The target is the antirepressor protein C-terminal domain-containing protein from a termite gut metagenome, possibly a single domain of it.

Target sequence: METGITLQQMDALKCAIGYRPYRVENGIHVSTRNWCGYRQEMPFWEDLVVKGYATKRLHRLFNETVYSLSESGIKYLENVLSVKIKIS

Starting nanobody, numbered sequentially rather than by an antibody scheme: QVQLVESGGGLVQAGGSLRLSCAASGATIDNYVMTWFRQAPGKEREFVAAVNARGDRTTYLPSVKGRFTISRDNAKNTVYLQMSSLKPEDTAVYYCGGKPVWARRGGEFKNYWGQGTQVTVSS

Predicted starting complex, target first:
Amino acid sequence: METGITLQQMDALKCAIGYRPYRVENGIHVSTRNWCGYRQEMPFWEDLVVKGYATKRLHRLFNETVYSLSESGIKYLENVLSVKIKIS
Amino acid sequence: QVQLVESGGGLVQAGGSLRLSCAASGATIDNYVMTWFRQAPGKEREFVAAVNARGDRTTYLPSVKGRFTISRDNAKNTVYLQMSSLKPEDTAVYYCGGKPVWARRGGEFKNYWGQGTQVTVSS
């Protein structure tokens, strides 16, 4: 089965890693983050978790749900954007 | 490694104000929940304030709520504690702390602490 995602989900993946097209050099985007946090679970991120593109964690001090791209999520985004993503 | 350096402490009369700063280096604070703790002589360390990594939520020790304000300036990689209406019981060494919301593969998921800055409130 194909595992297509929505535009909202694509924007969320890009935002989580701080993706900026102008920061791509020699086909490589270097990211210094891999997270987005919310006051509650978000259905569009939960779908990404079910599909294996993201993981989640509860940050207990503020009871916030923190999502991050999994290794598969990073690979998916690399293929769509035709770039290599390095998490430094 | 991550280093946190507090400043802005000093001696102040009751009712006065101080602004503490916490400058971070070795990492950007955008990936961190930032906190202030304090410790008076002979007492255990006490939570004072925290601000989430997004910067849109804060929480405070009840006895300082309404008097202290935590804020962050990610562009300057600095966290602040604005203290007003100071009381003698606020006298303590104040510490800045950072708790990561995320860590890279193989990275440390540990809390960081500064060396502290002394605040003394005279009656």
């Amino acid at each position: 089965m194909e595992t297509g995602i929505t535009l909202q989900q694509m924007d969320a993946l890009k935002c989580a890693i701080g993706y900026r097209p102008y920061r791509v050099e020699n086909g490589i985007h270097v990211s210094t983050r891999n997270w987005c946090g919310y006051r509650q679970e978000m259905p569009f991120w939960e779908d990404l978790v079910v599909k294996g593109y993201a993981t989640k964690r509860l940050h207990r001090l503020f009871n916030e749900t923190v999502y991050s791209l999994s290794e598969s999520g990073i690979k998916y985004l690399e293929n769509v954007l035709s770039v290599k993503i390095k998490i430094s | 490694q991550v280093q946190l350096v507090e400043s802005g402490g000093g001696l102040v009369q009751a009712g006065g104000s101080l602004r503490l700063s916490c400058a971070a280096s070795g990492a950007t604070i955008d990936n961190y929940v930032m906190t202030w703790f304090r410790q008076a002589p002979g007492k255990e360390r006490e939570f004072v304030a925290a601000v989430n990594a997004r910067g849109d939520r804060t929480t405070y020790l009840p006895s300082v709520k309404g008097r202290f304000t935590i804020s962050r300036d990610n562009a300057k990689n600095t966290v602040y504690l604005q203290m007003s209406s100071l009381k003698p019981e606020d006298t303590a060494v104040y510490y800045c702390g950072g708790k990561p919301v995320w860590a890279r593969r193989g990275g440390e998921f540990k809390n960081y602490w500064g060396q502290g800055t002394q605040v003394t409130v005279s009656s």

None of these binders was made or tested, and all structures and binding effects are predictions.

## Mutant 1: A53S and V101I

Binder A53, in CDR2, rested against target W35. Binder V101, in CDR3, touched target W35 and H59 and made a backbone hydrogen bond to target R57. Replacing both gave a predicted loss, so the starting nanobody remained the best design so far. S53 still met W35, while I101 kept W35 and the hydrogen bond but traded H59 for target V66. Either the added hydroxyl or the longer branched chain may have fitted poorly.

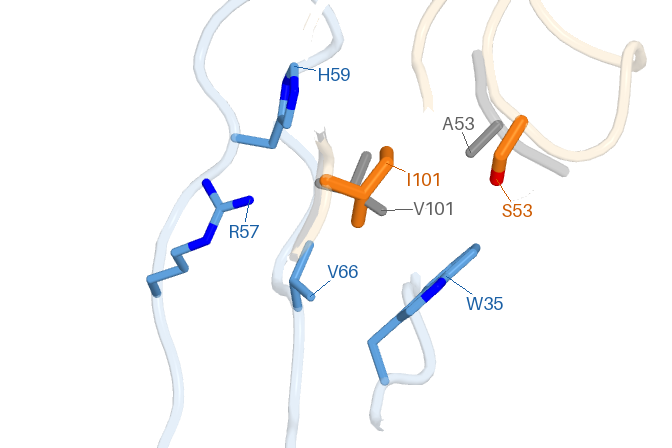
V101I and A53S near target W35, R57, H59 and V66, with old side chains in gray, new ones in orange and target residues in blue. The close-ups each come from a single predicted structure, whose polar contacts are dashed; the text follows the consensus of the predictions, so the two can differ.

## Mutant 2: A53I

Here the alanine beside target W35 was changed alone, to isoleucine. Predicted affinity decreased. I53 still touched W35, but binder N31 lost its hydrogen bond to target T32, and binder R57 its salt bridge to target E64. The extra bulk probably nudged the surrounding loops out of register.

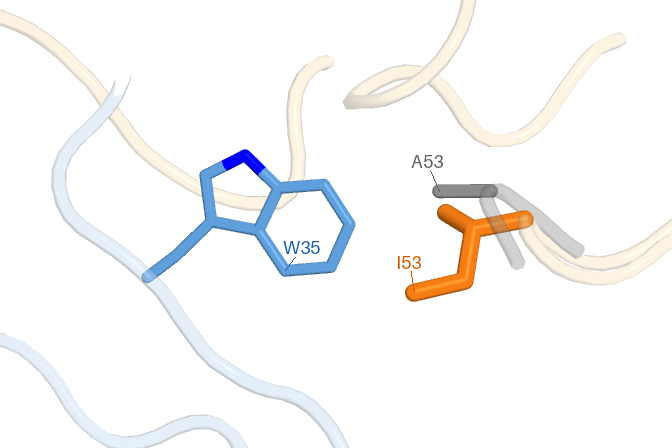
A53I beside target W35.

## Mutant 3: R54N, V101I and W102D

Binder R54 lay against target W35 and hydrogen-bonded to the backbone of target G37. Binder V101 contacted target W35, H59 and R57, and binder W102 spread across target T32, R33, N34, W35 and I87. The triple mutant underperformed in silico. N54 lacked the G37 bond, I101 added V66, and D102 reached only N34 and W35, with a hydrogen bond to the N34 backbone. Losing the broad indole ring was a plausible cause, though it was not isolated here.

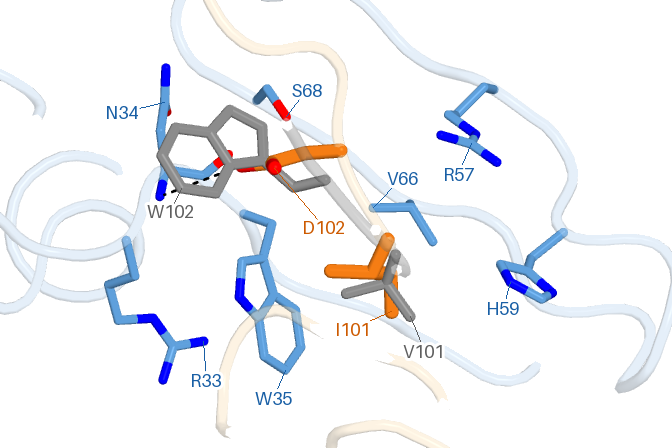
W102D and V101I with target R33, N34, W35, R57, H59, V66 and S68.

## Mutant 4: W102V

Binder W102, which covered target T32 through W35 as well as I87, became valine. The modelled interaction got weaker. V102 retained only W35, suggesting that a small hydrophobic group could not replace a flat ring wide enough to span this patch.

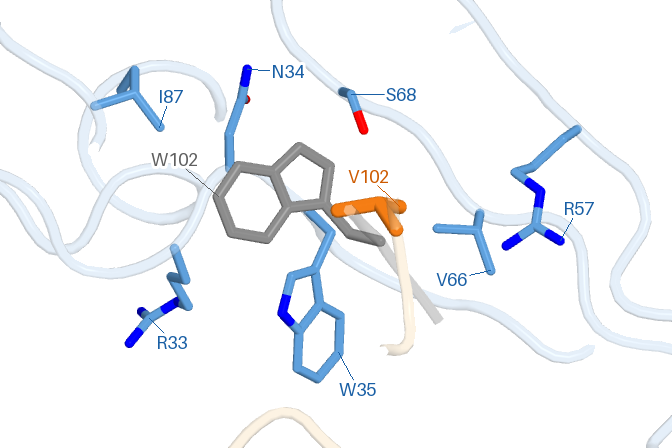
W102V with target R33, N34, W35, R57, V66, S68 and I87.

## Mutant 5: R57P

Binder R57, in CDR2, lay along target R39 and F62, hydrogen-bonded to the F62 backbone and formed a salt bridge with target E64, despite the like charge of R39. Proline there was strongly disfavored by the calculation. No reliable binding arrangement emerged. Proline lacks the reach, charge and hydrogen-bond donors of arginine, and it may also have distorted the binder's backbone.

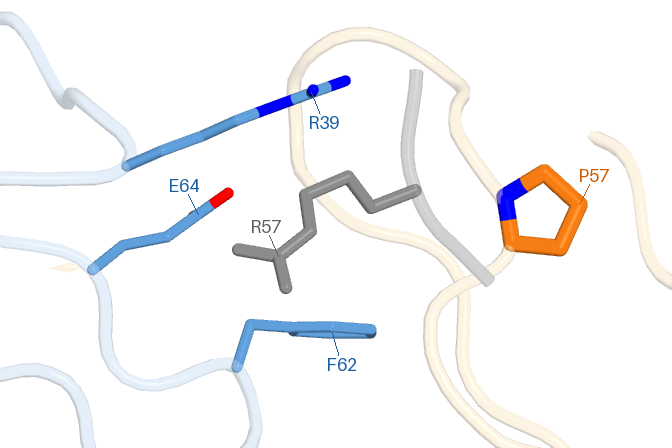
R57P laid onto the earlier design's pose, with target R39, F62 and E64.

## Mutant 6: T58N and F109H

Binder T58 only grazed target F62, whereas binder F109, in CDR3, leaned on target R57. The pair produced a predicted loss. N58 remained peripheral, H109 had no consistent partner, and the salt bridge from binder R57 to target E64 disappeared. A smaller, more polar ring may have sat less well against the target arginine, but either substitution could have contributed.

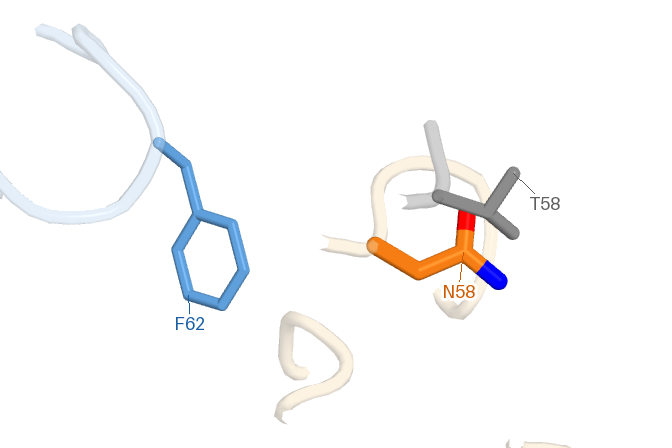
T58N near target F62.

## Mutant 7: T58Y

Binder T58, at the fringe of target F62, was next replaced by tyrosine. Predicted affinity was essentially unchanged, and the starting nanobody stayed the best design so far. Even this large ring hardly reached F62, so the side chain probably pointed away from the interface.

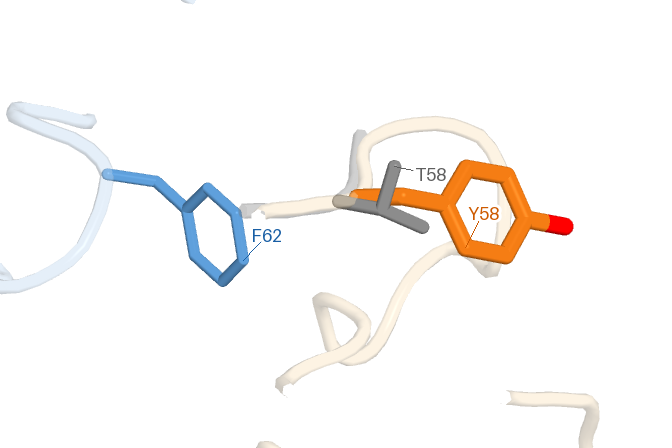
T58Y near target F62.

## Mutant 8: R54N and R104S

Binder R54 contacted target W35 and the G37 backbone, and binder R104, in CDR3, touched the target's terminal S88. This mutant outperformed the start in silico and became the best design so far, carrying both substitutions forward. N54 preserved the W35 contact and, unlike in mutant 3, the G37 hydrogen bond, while S104 largely withdrew from S88. Shedding positive charge may have helped near a surface bearing target R33, R39 and R57, although neither substitution was tried alone.

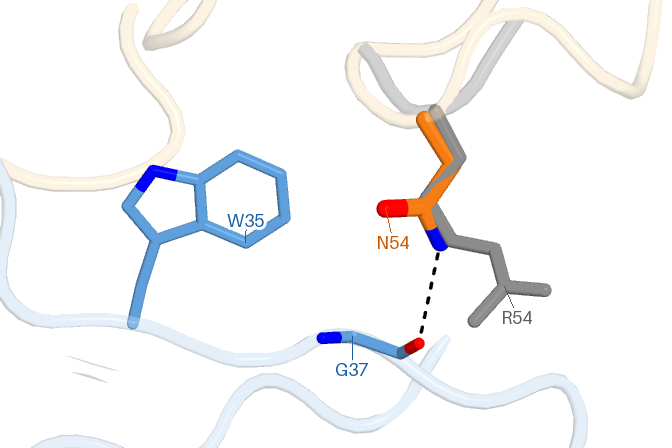
R54N with target W35 and G37.

## Mutant 9: N52G, R57K and T59D

Binder N52, R57 and T59 all touched target F62. N52 and R57 also bonded to target E64, and R57 lay against target R39. Changing them together caused a large predicted loss. The complex could not be modelled with confidence, perhaps because so much of the grip on F62 and E64 was altered at once.

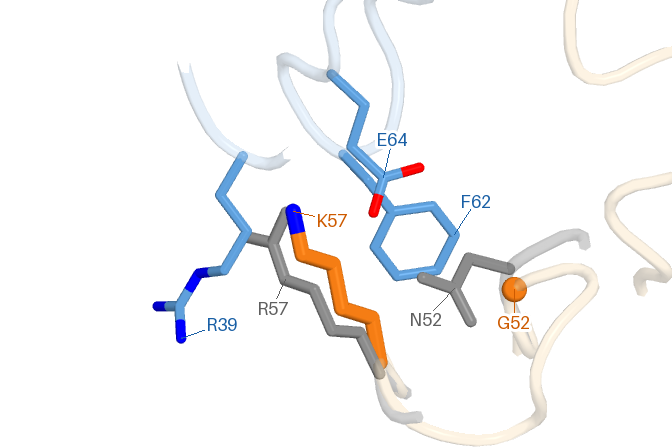
R57K and N52G laid onto the earlier design's pose, with target R39, F62 and E64.

## Mutant 10: R57K

Lysine alone now replaced binder R57, the partner of target R39, F62 and E64. Predicted affinity fell sharply. Again there was no dependable pose, so this substitution could by itself have accounted for mutant 9. Positive charge was apparently insufficient. The flat guanidinium group of arginine can stack and donate hydrogen bonds in several directions, which neither lysine nor proline can match.

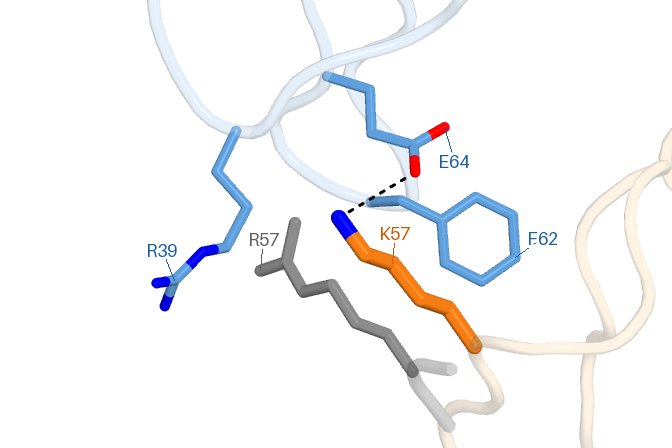
R57K with target R39, F62 and E64.

## Mutant 11: K99S

Binder K99, in CDR3, pressed against target H59. Serine brought a predicted gain and was kept, joining N54 and S104 in the best design so far. S99 hydrogen-bonded to H59, while binder A50 gained target L61 and binder V101 gained target V66. A short hydroxyl probably suited the histidine better than a long cationic chain and let neighboring residues settle closer.

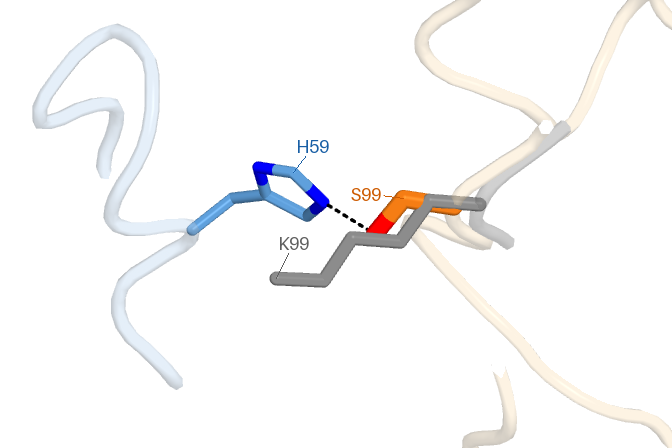
K99S beside target H59.

## Mutant 12: W102L

Leucine was tried in place of binder W102, which still spanned target T32 through W35 and I87. The modelled interaction became much weaker. L102 touched just N34 and W35, and binder V101 lost target H59. As with valine and aspartate, reduced coverage was the likely problem, though the contacts did not explain why this loss was so large.

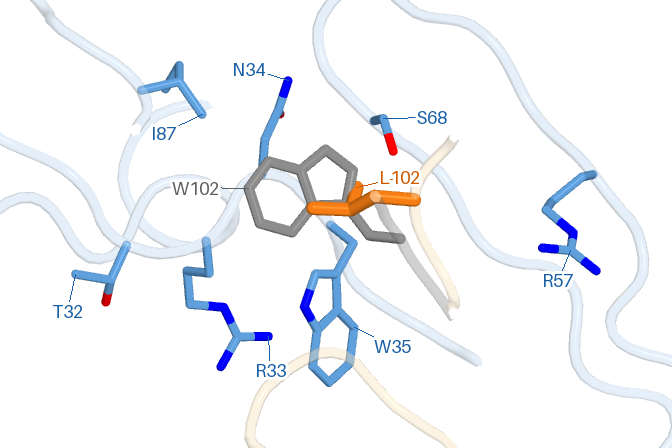
W102L with target T32, R33, N34, W35, R57, S68 and I87.

## Mutant 13: A50I, T59N and V101I

Binder A50 touched target L61 and F62, binder T59 touched F62, and binder V101 contacted target W35, H59, V66 and R57. The calculation heavily disfavored the combination. It yielded no trustworthy pose. V101I had appeared in earlier mutants that still docked, so crowding or altered polarity around F62 was a reasonable, unproven explanation.

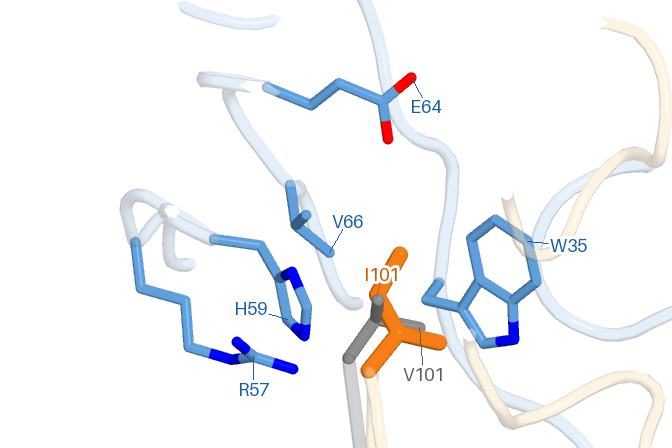
V101I with target W35, R57, H59, E64 and V66.

## Mutant 14: V33H, T58Q and F109Y

Binder V33, in CDR1, sat against target H59 and F62, binder T58 skimmed F62, and binder F109 met target R57. The mutant performed about the same in silico, and its substitutions were not retained. H33 added target L61, Q58 stayed marginal, and Y109 kept the arginine contact that histidine had lost. Meanwhile, binder N54 lost its G37 hydrogen bond and binder V101 lost H59, so gains and losses may have cancelled.

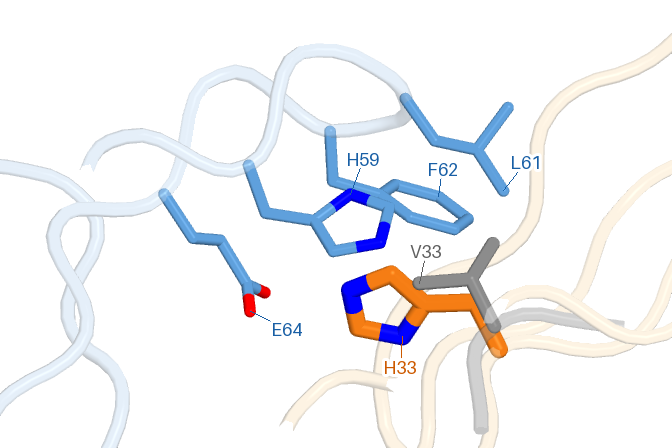
V33H with target H59, L61, F62 and E64.

## Mutant 15: N52H and A53T

Binder N52 touched target F62 and E64 and hydrogen-bonded to the latter, while binder A53 abutted target W35. Enlarging both lowered predicted affinity substantially. H52 kept the old contacts and added W35, and T53 still touched W35, but binder N54 lost both W35 and G37. The larger pair probably displaced their neighbor, illustrating how a new contact can come at the expense of existing ones.

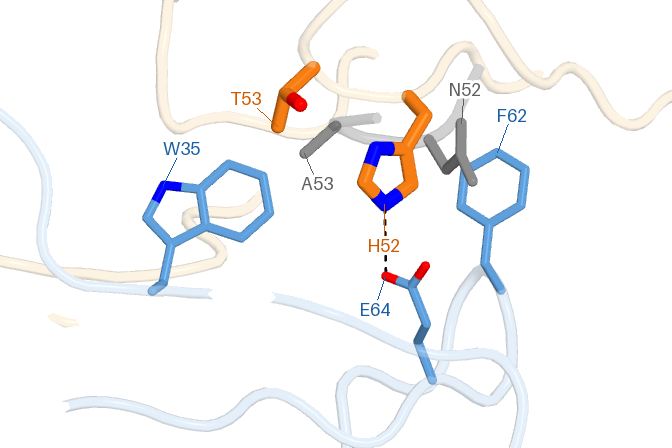
N52H and A53T with target W35, F62 and E64.

## Mutant 16: D30E, P100A and N111D

Binder D30, in CDR1, only brushed target W35. In CDR3, binder P100 scarcely met target H59, and N111 had no regular partner. Together the substitutions increased predicted affinity, and all were kept. E30 formed a salt bridge with target R33, plausibly thanks to its longer side chain. A100 made a backbone hydrogen bond to target R57, perhaps because removing the proline ring freed the main chain. D111 still made no steady contact, and the individual contributions remained unresolved.

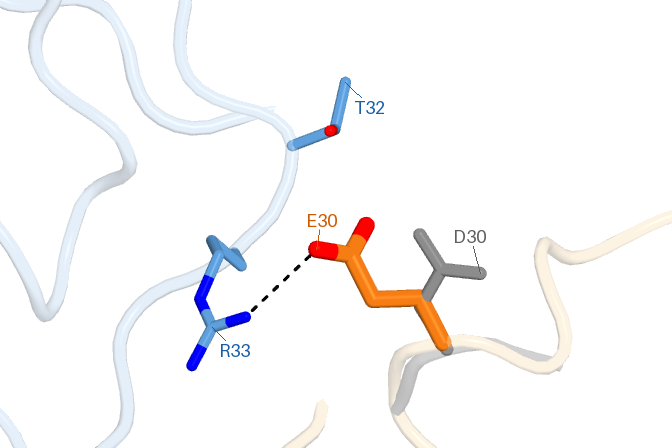
D30E with target T32 and R33.

## The resulting design

Mutant 16 was the best design overall, combining D30E, R54N, K99S, P100A, R104S and N111D. The calculation favored it strongly over the start and modelled its interface with confidence.

Final sequence: QVQLVESGGGLVQAGGSLRLSCAASGATIENYVMTWFRQAPGKEREFVAAVNANGDRTTYLPSVKGRFTISRDNAKNTVYLQMSSLKPEDTAVYYCGGSAVWASRGGEFKDYWGQGTQVTVSS

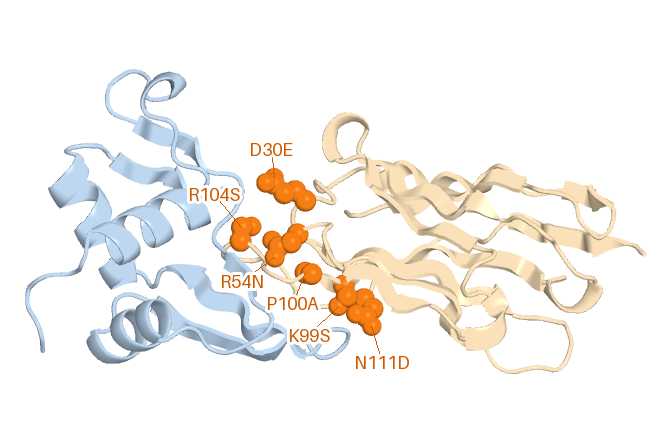
The final complex, with the target in pale blue, the binder in pale orange and side chains that differ from the start as orange spheres.

## What the target wants

The predictions favored two anchors on the binder: tryptophan at 102, covering target T32 through W35 and I87, and arginine at 57, engaging target R39, F62 and E64. Smaller residues at 102 were disfavored, as was even the conservative lysine at 57.

Around these anchors, the favored designs kept compact binder side chains: A53 and V101 against target W35, A50 and T59 against target F62, and N52 bonded to target E64. Added bulk at 53 was disfavored on its own, and at 50, 52 and 101 in combinations. Binder position 58 appeared tolerant, while phenylalanine or tyrosine at 109 maintained contact with target R57.

The clearest single predicted gain came from serine at binder 99, hydrogen-bonding to target H59. As parts of combinations, the calculation also favored glutamate at 30 for target R33, alanine at 100 for a backbone bond to target R57, and asparagine at 54 for target G37. Every accepted mutant made the binder's net charge less positive, which suggests avoiding surplus cationic residues while preserving binder R57.